# Shaping a nanobody against a Pseudomonas DUF3077 protein

The target is a DUF3077 domain-containing protein from Pseudomonas.

Target sequence: MSAQQVPVAAGHTGLGNHDLAVGMLEGYIKSMSDPDCSAVAVRSSANTALMIFRALSIISATEDADYTERLNHAYELRKGRAA

Starting nanobody, numbered sequentially along the chain: QVQLQESGGGLVQPGGSLRLSCSASGSNFVILLMGWYRQALGKQRELVANIRLSGRIKYIDSVKGRFTISRDNAKNMVYLQMNSLKPEDTAVYFCNAYDGDFFSSPEVYEYWGQGTQVTVSS

Co-folded model of the target and the binder:
Amino acid sequence: MSAQQVPVAAGHTGLGNHDLAVGMLEGYIKSMSDPDCSAVAVRSSANTALMIFRALSIISATEDADYTERLNHAYELRKGRAA
Amino acid sequence: QVQLQESGGGLVQPGGSLRLSCSASGSNFVILLMGWYRQALGKQRELVANIRLSGRIKYIDSVKGRFTISRDNAKNMVYLQMNSLKPEDTAVYFCNAYDGDFFSSPEVYEYWGQGTQVTVSS
């Protein structure tokens, strides 16, 4: 008998907006290392998400700065060291 | 899509210690929340501890001060350090995780490991 993957509503799990936001941001950082993902597309989507999450006060200014630095670093590594 | 594998269970004397590990593997996943549940013979499965991607932790009262949960986000590992073990801690311990892949789907998925036996007996 194979395990069945069942989606759950995030609100019923005790997960909140912050959990979902940091999950998305970590997902973008992970995707930057995936050769099947466009680095430019990932960077654009992540920057938009950062702007929205910061504007809605879902993430702090410190978190915004930290994720921005991590995303920029991942982008530069993807492009090569001399980028 | 995600597979959870527990390890570290065993037999220990009262007052002893064990460290449980759970690894998450698969493709295209971000684990939002990981934790441990336990089920003693004849009882319902109960939460023991969980830890969020952000680092926020929850313990049930009966294990506070004795158990410590931690996670290594880079390795997708969660650990449960169990000290000062008591016979009432005897149970099968299950790893549980919630996964989100927000590029492909707005859905969150729940996963369970197969369990690891912890027996505290003199």

Every structure here, and every gain, loss or tie, is a computational estimate rather than a measurement.

## 1. Leu53 and Phe103

The binder gets isoleucine in place of Leu53 (CDR2), which rests on target Val22 and Glu26, and leucine in place of Phe103 (CDR3), which meets target Tyr28. Following these swaps, the complex is predicted to be about equally stable, so the starting design remains the parent. Ile53 keeps both partners, while Leu103 only grazes target Gly27 and Ser31. The Tyr28 contact seems dispensable.

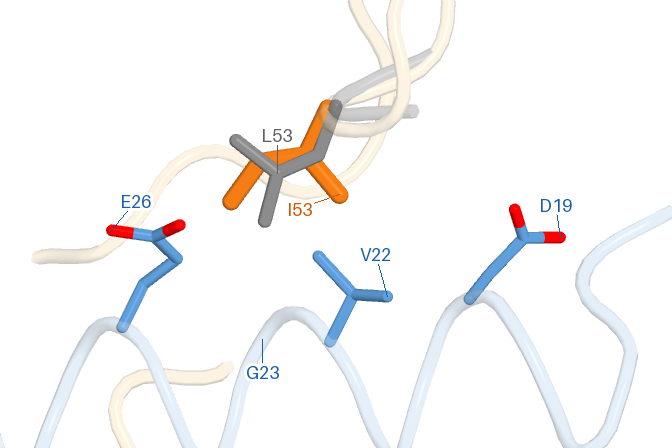
Isoleucine (orange) in place of binder Leu53 (gray), with target Asp19, Val22, Gly23 and Glu26 (blue). These views use one predicted model apiece and draw its polar contacts as dashes; a bond that most other predictions lack is treated as absent in the text.

## 2. Leu32 and Phe102

Phenylalanine goes in place of Leu32 (CDR1), which touches target Leu15, and asparagine in place of Phe102 (CDR3), which covers target Leu20, Gly23 and Met24. The prediction flags a possible affinity loss, and the parent stays. No reliable binding arrangement emerges. Crowding at Leu15 or a polar amide on a greasy patch could be responsible.

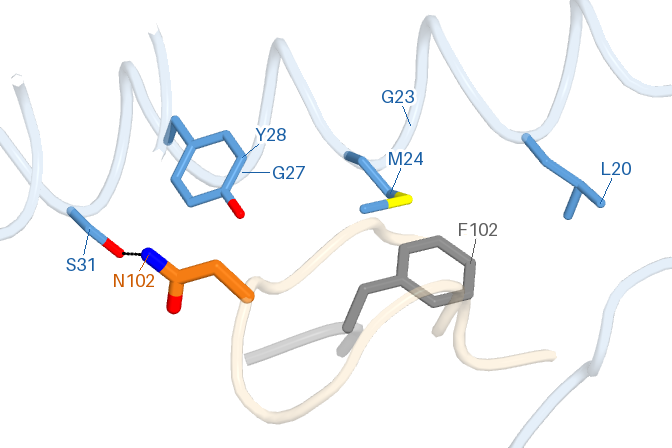
Asparagine in place of binder Phe102, with target Leu20, Gly23, Met24 and Tyr28.

## 3. Val30 and Tyr109

This mutant has histidine in place of Val30 (CDR1), which lies on target Gly23, and phenylalanine in place of Tyr109 (CDR3), which lines target Gln5, Val6 and Pro7. The swaps hardly alter predicted affinity, and neither is kept. His30 reaches target Glu26, Gly27 and Lys30, hydrogen-bonding to the Gly27 backbone. But Phe109 retains only Gln5, binder Tyr98 leaves target Val8, and binder Phe29 loses its backbone hydrogen bond to Lys30. Gains and losses may cancel.

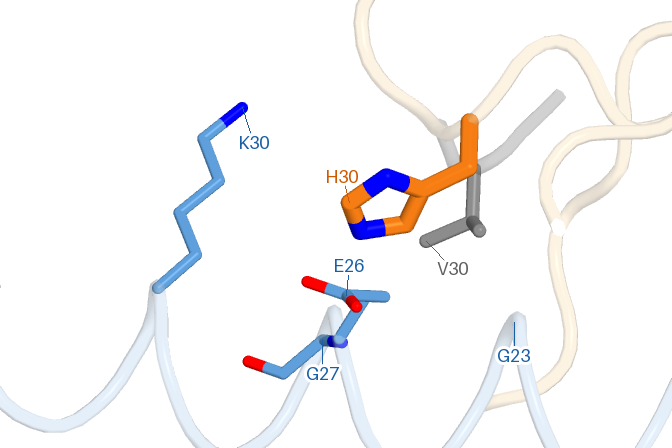
Histidine in place of binder Val30, with target Gly23, Glu26, Gly27 and Lys30.

## 4. Val30 and Phe102

The binder takes threonine in place of both Val30 and Phe102, which share the target helix around Gly23. In the model it is about as sticky as before, so the parent stands. Both threonines merely brush the helix, and the bond from binder Phe29 disappears. Neither original side chain looks essential.

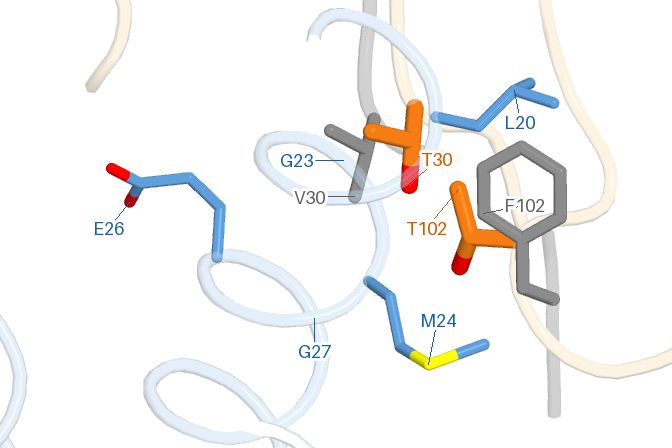
Threonines in place of binder Val30 and Phe102, with target Leu20, Gly23, Met24 and Gly27.

## 5. Leu33 and Phe103

Tryptophan goes in place of Leu33 (CDR1), another partner of target Leu15, and aspartate in place of Phe103, beside target Tyr28. Carrying these swaps, the modelled complex appears less stable than the parent, and both are dropped. Trp33 still meets Leu15, but Asp103 finds no lasting partner and binder Tyr98 leaves target Val8. Either the bulk or the charge may be costly.

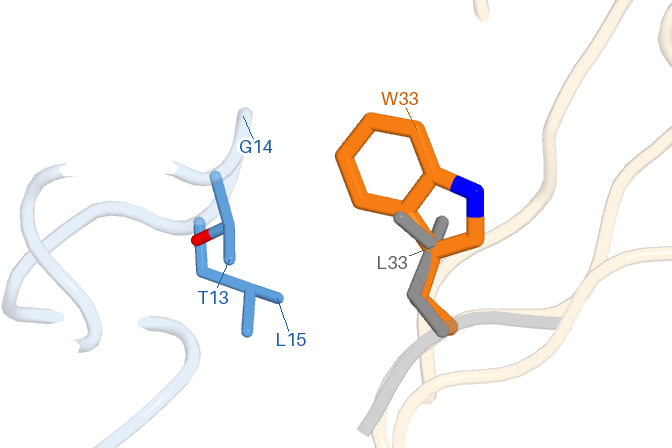
Tryptophan in place of binder Leu33, with target Thr13, Gly14 and Leu15.

## 6. Leu33 and Phe103 again

Now the binder has aspartate in place of Leu33 and glycine in place of Phe103, removing the groups that meet target Leu15 and Tyr28. The complex is predicted to be far less stable, and the parent stays. The model cannot place this mutant with certainty. Burying a carboxylate against leucine would be expensive, though glycine may also loosen CDR3.

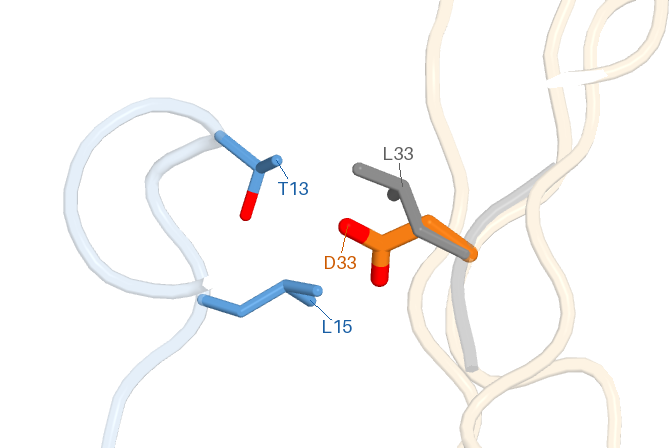
Aspartate in place of binder Leu33, overlaid on the parent's pose, with target Thr13 and Leu15.

## 7. Leu33 and Phe102

Aspartate in place of Leu33, beside target Leu15, now accompanies tryptophan in place of Phe102, over target Leu20, Gly23 and Met24. The prediction flags a possible large affinity loss, so neither is kept. Again there is no trustworthy docking. Asp33, common to both steep drops, is the likelier cause, though it is never tested alone.

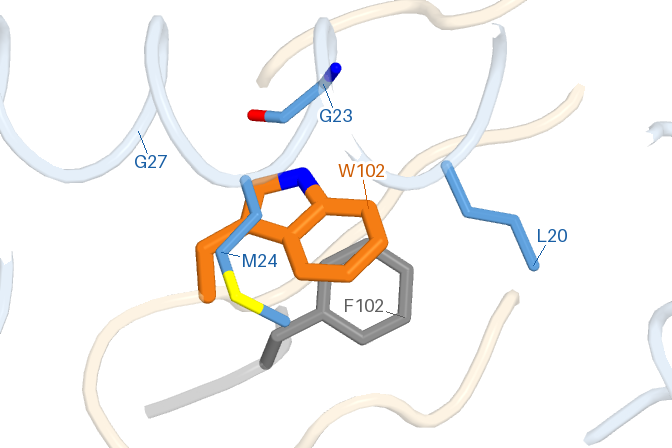
Tryptophan in place of binder Phe102, with target Leu20, Gly23, Met24 and Gly27.

## 8. Val108 and Tyr109

In CDR3, serine goes in place of Val108 and asparagine in place of Tyr109. The valine touches target Val8 and Leu15 and shares a backbone hydrogen bond with Val8; the tyrosine lines target Gln5 to Pro7. The swaps decrease predicted affinity and are discarded. Ser108 holds nothing steadily, Asn109 skims Leu15, and the binder shifts, rearranging its CDR1 and CDR2 contacts. Small polar side chains probably cannot grip this largely nonpolar N-terminal stretch.

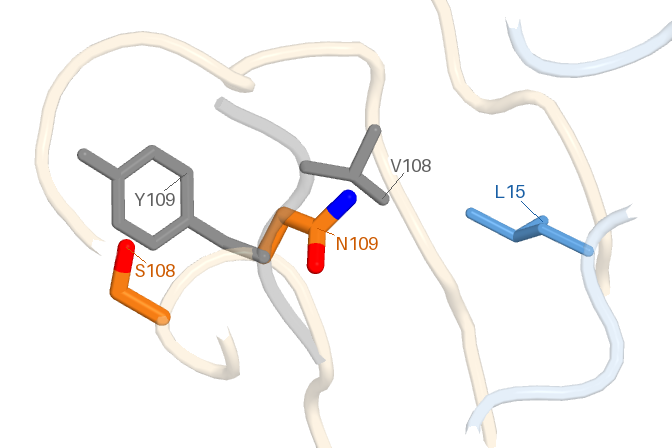
Serine and asparagine in place of binder Val108 and Tyr109, with the parent overlaid on the new pose, near target Leu15.

## 9. Val108

The only swap is phenylalanine in place of Val108, the binder's backbone link to target Val8. It renders the modelled binder less sticky, and the parent stays. The ring touches target Val8, Leu15 and Leu20, but the hydrogen bond is gone and binder Tyr109 leaves target Pro7. The ring may be too bulky to let the backbones pair.

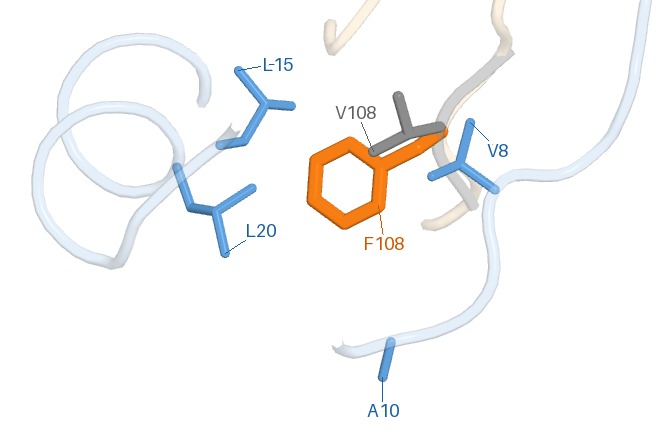
Phenylalanine in place of binder Val108, with target Val8, Ala10, Leu15 and Leu20.

## 10. Arg52

Leucine goes in place of Arg52 (CDR2), which forms a salt bridge with target Asp19 and a hydrogen bond to the backbone of target Gly14. The modelled complex appears less stable than the parent, so arginine stays. No dependable pose remains. Leucine can make neither polar interaction, suggesting that they help position the binder.

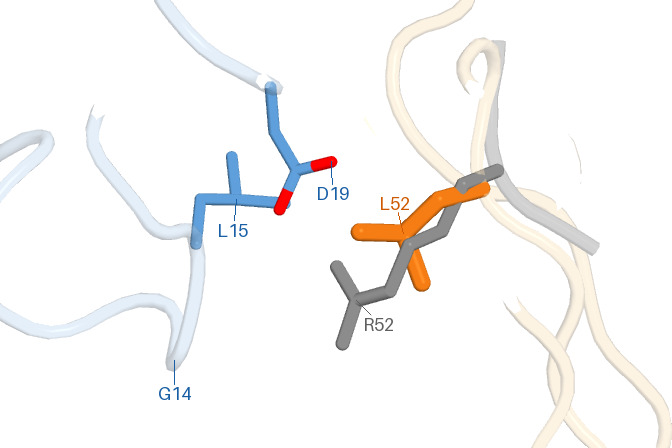
Leucine in place of binder Arg52, with target Gly14, Leu15 and Asp19.

## 11. Ser54 and Phe102

The binder gets threonine in place of Ser54 (CDR2), which grazes target His18, and alanine in place of Phe102, over target Leu20, Gly23 and Met24. The complex is predicted to be about equally stable, and the parent is retained. Thr54 settles against target Val22, while Ala102 has no persistent contact. As in mutant 4, losing this ring is tolerated, though Thr54 may compensate.

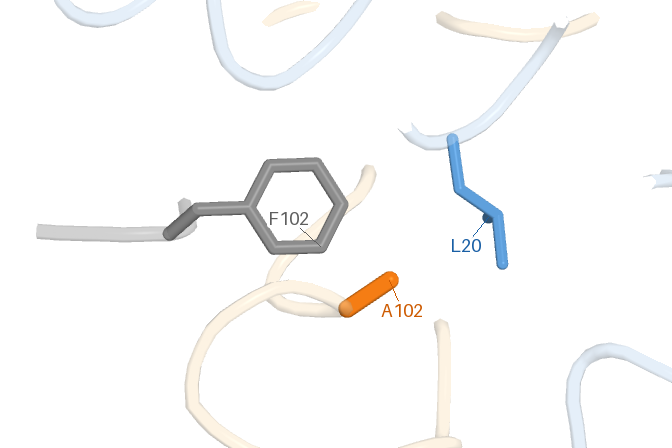
Alanine in place of binder Phe102, with the parent overlaid on the new pose, near target Leu20.

## 12. Gly100

Phenylalanine goes in place of Gly100 (CDR3), which has no stable contact with the target. The prediction flags a possible affinity gain, and this mutant becomes the parent. Phe100 lies on target Gly23 and Met24, while binder Phe102 gives up target Leu20. Having no side chain, Gly23 leaves a flat spot on the helix that probably suits a ring.

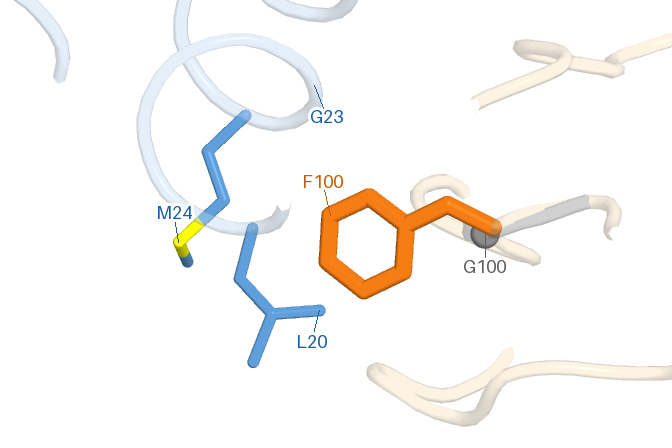
Phenylalanine in place of binder Gly100, with target Leu20, Gly23 and Met24.

## 13. Tyr98 and Val108

CDR3 takes isoleucine in place of Tyr98, now touching target Thr13 and Leu15, and leucine in place of Val108, now touching only target Val8. The swaps increase predicted affinity, and both enter the parent. Ile98 keeps the same partners. Leu108 reaches target Ala10 and Leu20 and restores the backbone hydrogen bond to Val8. Leucine may add reach without phenylalanine's bulk, but the credit belongs to the pair.

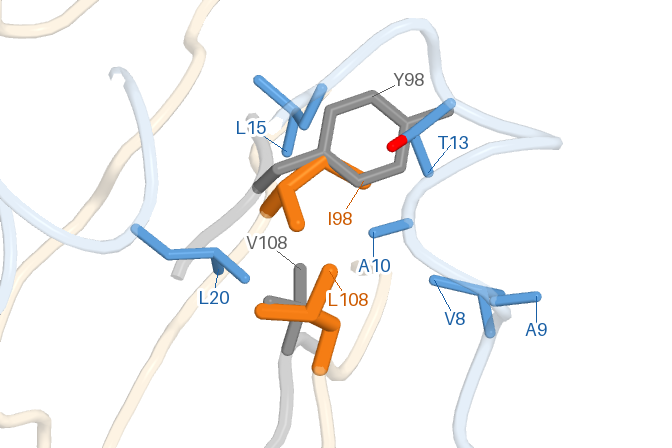
Isoleucine in place of binder Tyr98 and leucine in place of Val108, with target Val8, Ala10, Thr13, Leu15 and Leu20.

## 14. Leu32 and Glu107

Lysine goes in place of Leu32, against target Leu15, and aspartate in place of Glu107 (CDR3), against target Pro7. The modelled binder becomes far less sticky, and the parent stays. Its placement is too uncertain to read contacts. A charge beside Leu15 is a plausible cause, echoing Asp33, but the shorter Asp107 may contribute.

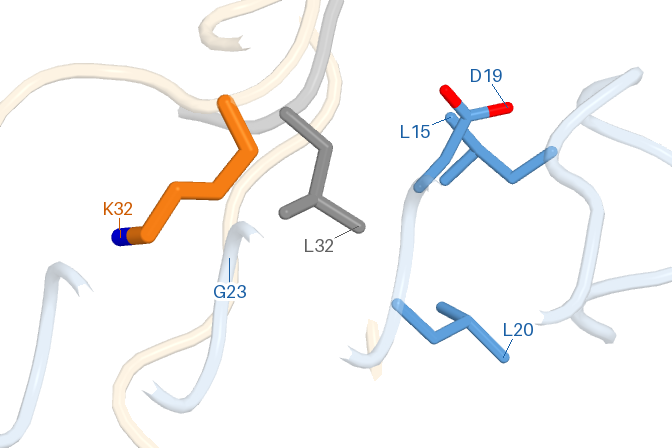
Lysine in place of binder Leu32, with target Leu15, Asp19, Leu20 and Gly23.

## 15. Ile31

This mutant has phenylalanine in place of Ile31 (CDR1), which does not consistently touch the target. The modelled complex appears less stable than the parent, and the swap is dropped. Phe31 reaches target Glu26, Gly27 and Lys30, but the binder moves. Its Arg56 gains target His18 and its Phe100 gains target Leu15, while its Phe29, Val30 and Leu32 lose their holds. The new contacts apparently do not repay those losses.

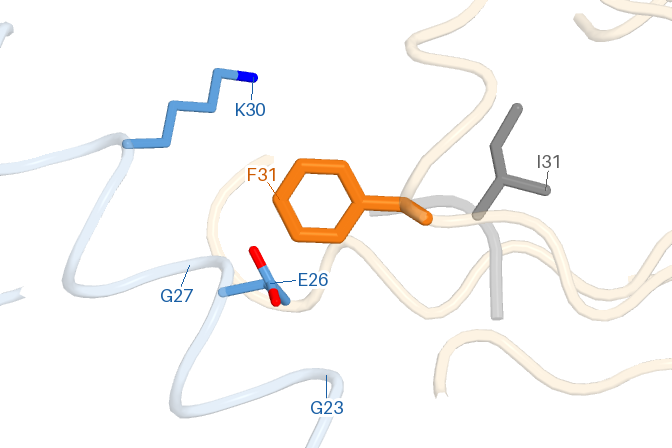
Phenylalanine in place of binder Ile31, with target Gly23, Glu26, Gly27 and Lys30.

## 16. Val30 and Pro106

Isoleucine goes in place of Val30, on target Gly23, and tyrosine in place of Pro106 (CDR3), which has no regular target partner. The complex is predicted to be more stable, making this the parent. Ile30 spans target Gly23, Glu26 and Gly27. Binder Phe102 gains Gly27, and binder Phe103 trades target Tyr28 for Lys30. Fuller coverage of the helix may help. Tyr106 makes no lasting contact, though it could reshape the loop.

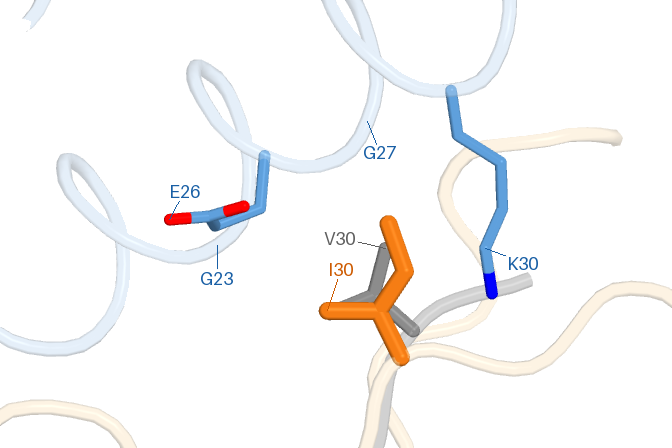
Isoleucine in place of binder Val30, with target Gly23, Glu26, Gly27 and Lys30.

## 17. Ser54

The binder takes alanine in place of Ser54, which skims target His18 and Asp19. The prediction suggests little change in affinity, so the parent stays. Ala54 brushes those residues and target Val22, and binder Arg52 gains target Leu15. The serine hydroxyl seems to contribute little.

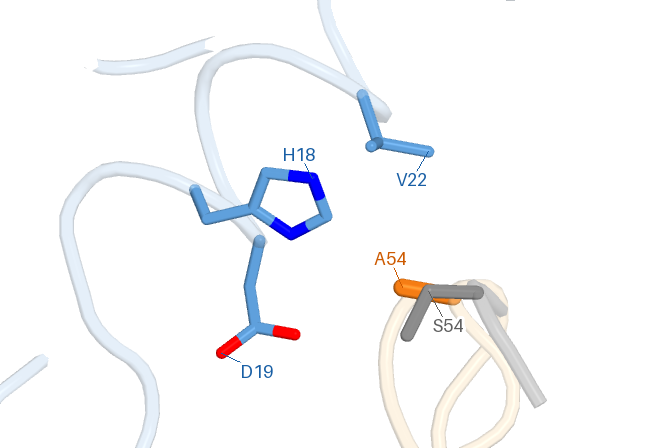
Alanine in place of binder Ser54, with target His18, Asp19 and Val22.

## What this target wants

The best design is mutant 16, carrying Ile30, Ile98, Phe100, Tyr106 and Leu108. It is predicted to bind far better than the starting nanobody, with a confidently modelled interface.

Final sequence: QVQLQESGGGLVQPGGSLRLSCSASGSNFIILLMGWYRQALGKQRELVANIRLSGRIKYIDSVKGRFTISRDNAKNMVYLQMNSLKPEDTAVYFCNAIDFDFFSSYELYEYWGQGTQVTVSS

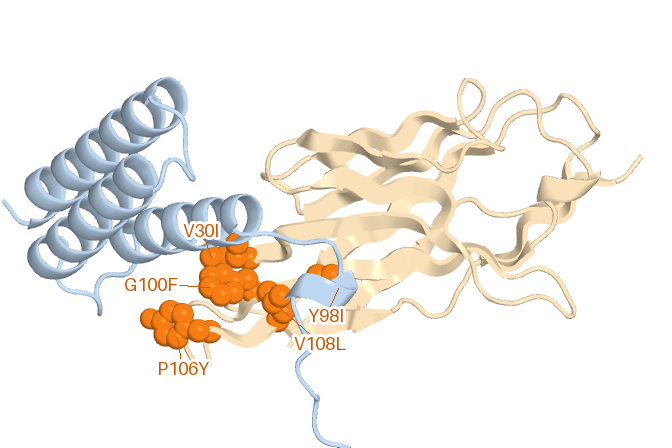
The final complex, with the target pale blue, the binder pale orange and side chains that differ from the start as orange spheres.

The predictions favor aliphatic side chains around target Leu15, supplied by binder Leu32, Leu33 and Ile98, alongside binder Arg52 to engage target Asp19 and Gly14. On the target helix, they favor a ring at binder position 100 over Gly23 and Met24, with Ile30 alongside. At the target's N-terminal stretch, they favor a medium-sized nonpolar residue at binder position 108 that preserves the backbone bond to Val8, followed by an aromatic at 109.

Binder positions 53, 54, 102 and 103 appear more forgiving. The predictions argue against removing Arg52 and against phenylalanine at 31 or 108. On evidence from paired swaps, they also disfavor charges or large rings at 32 and 33, and small polar residues at 108 and 109 together.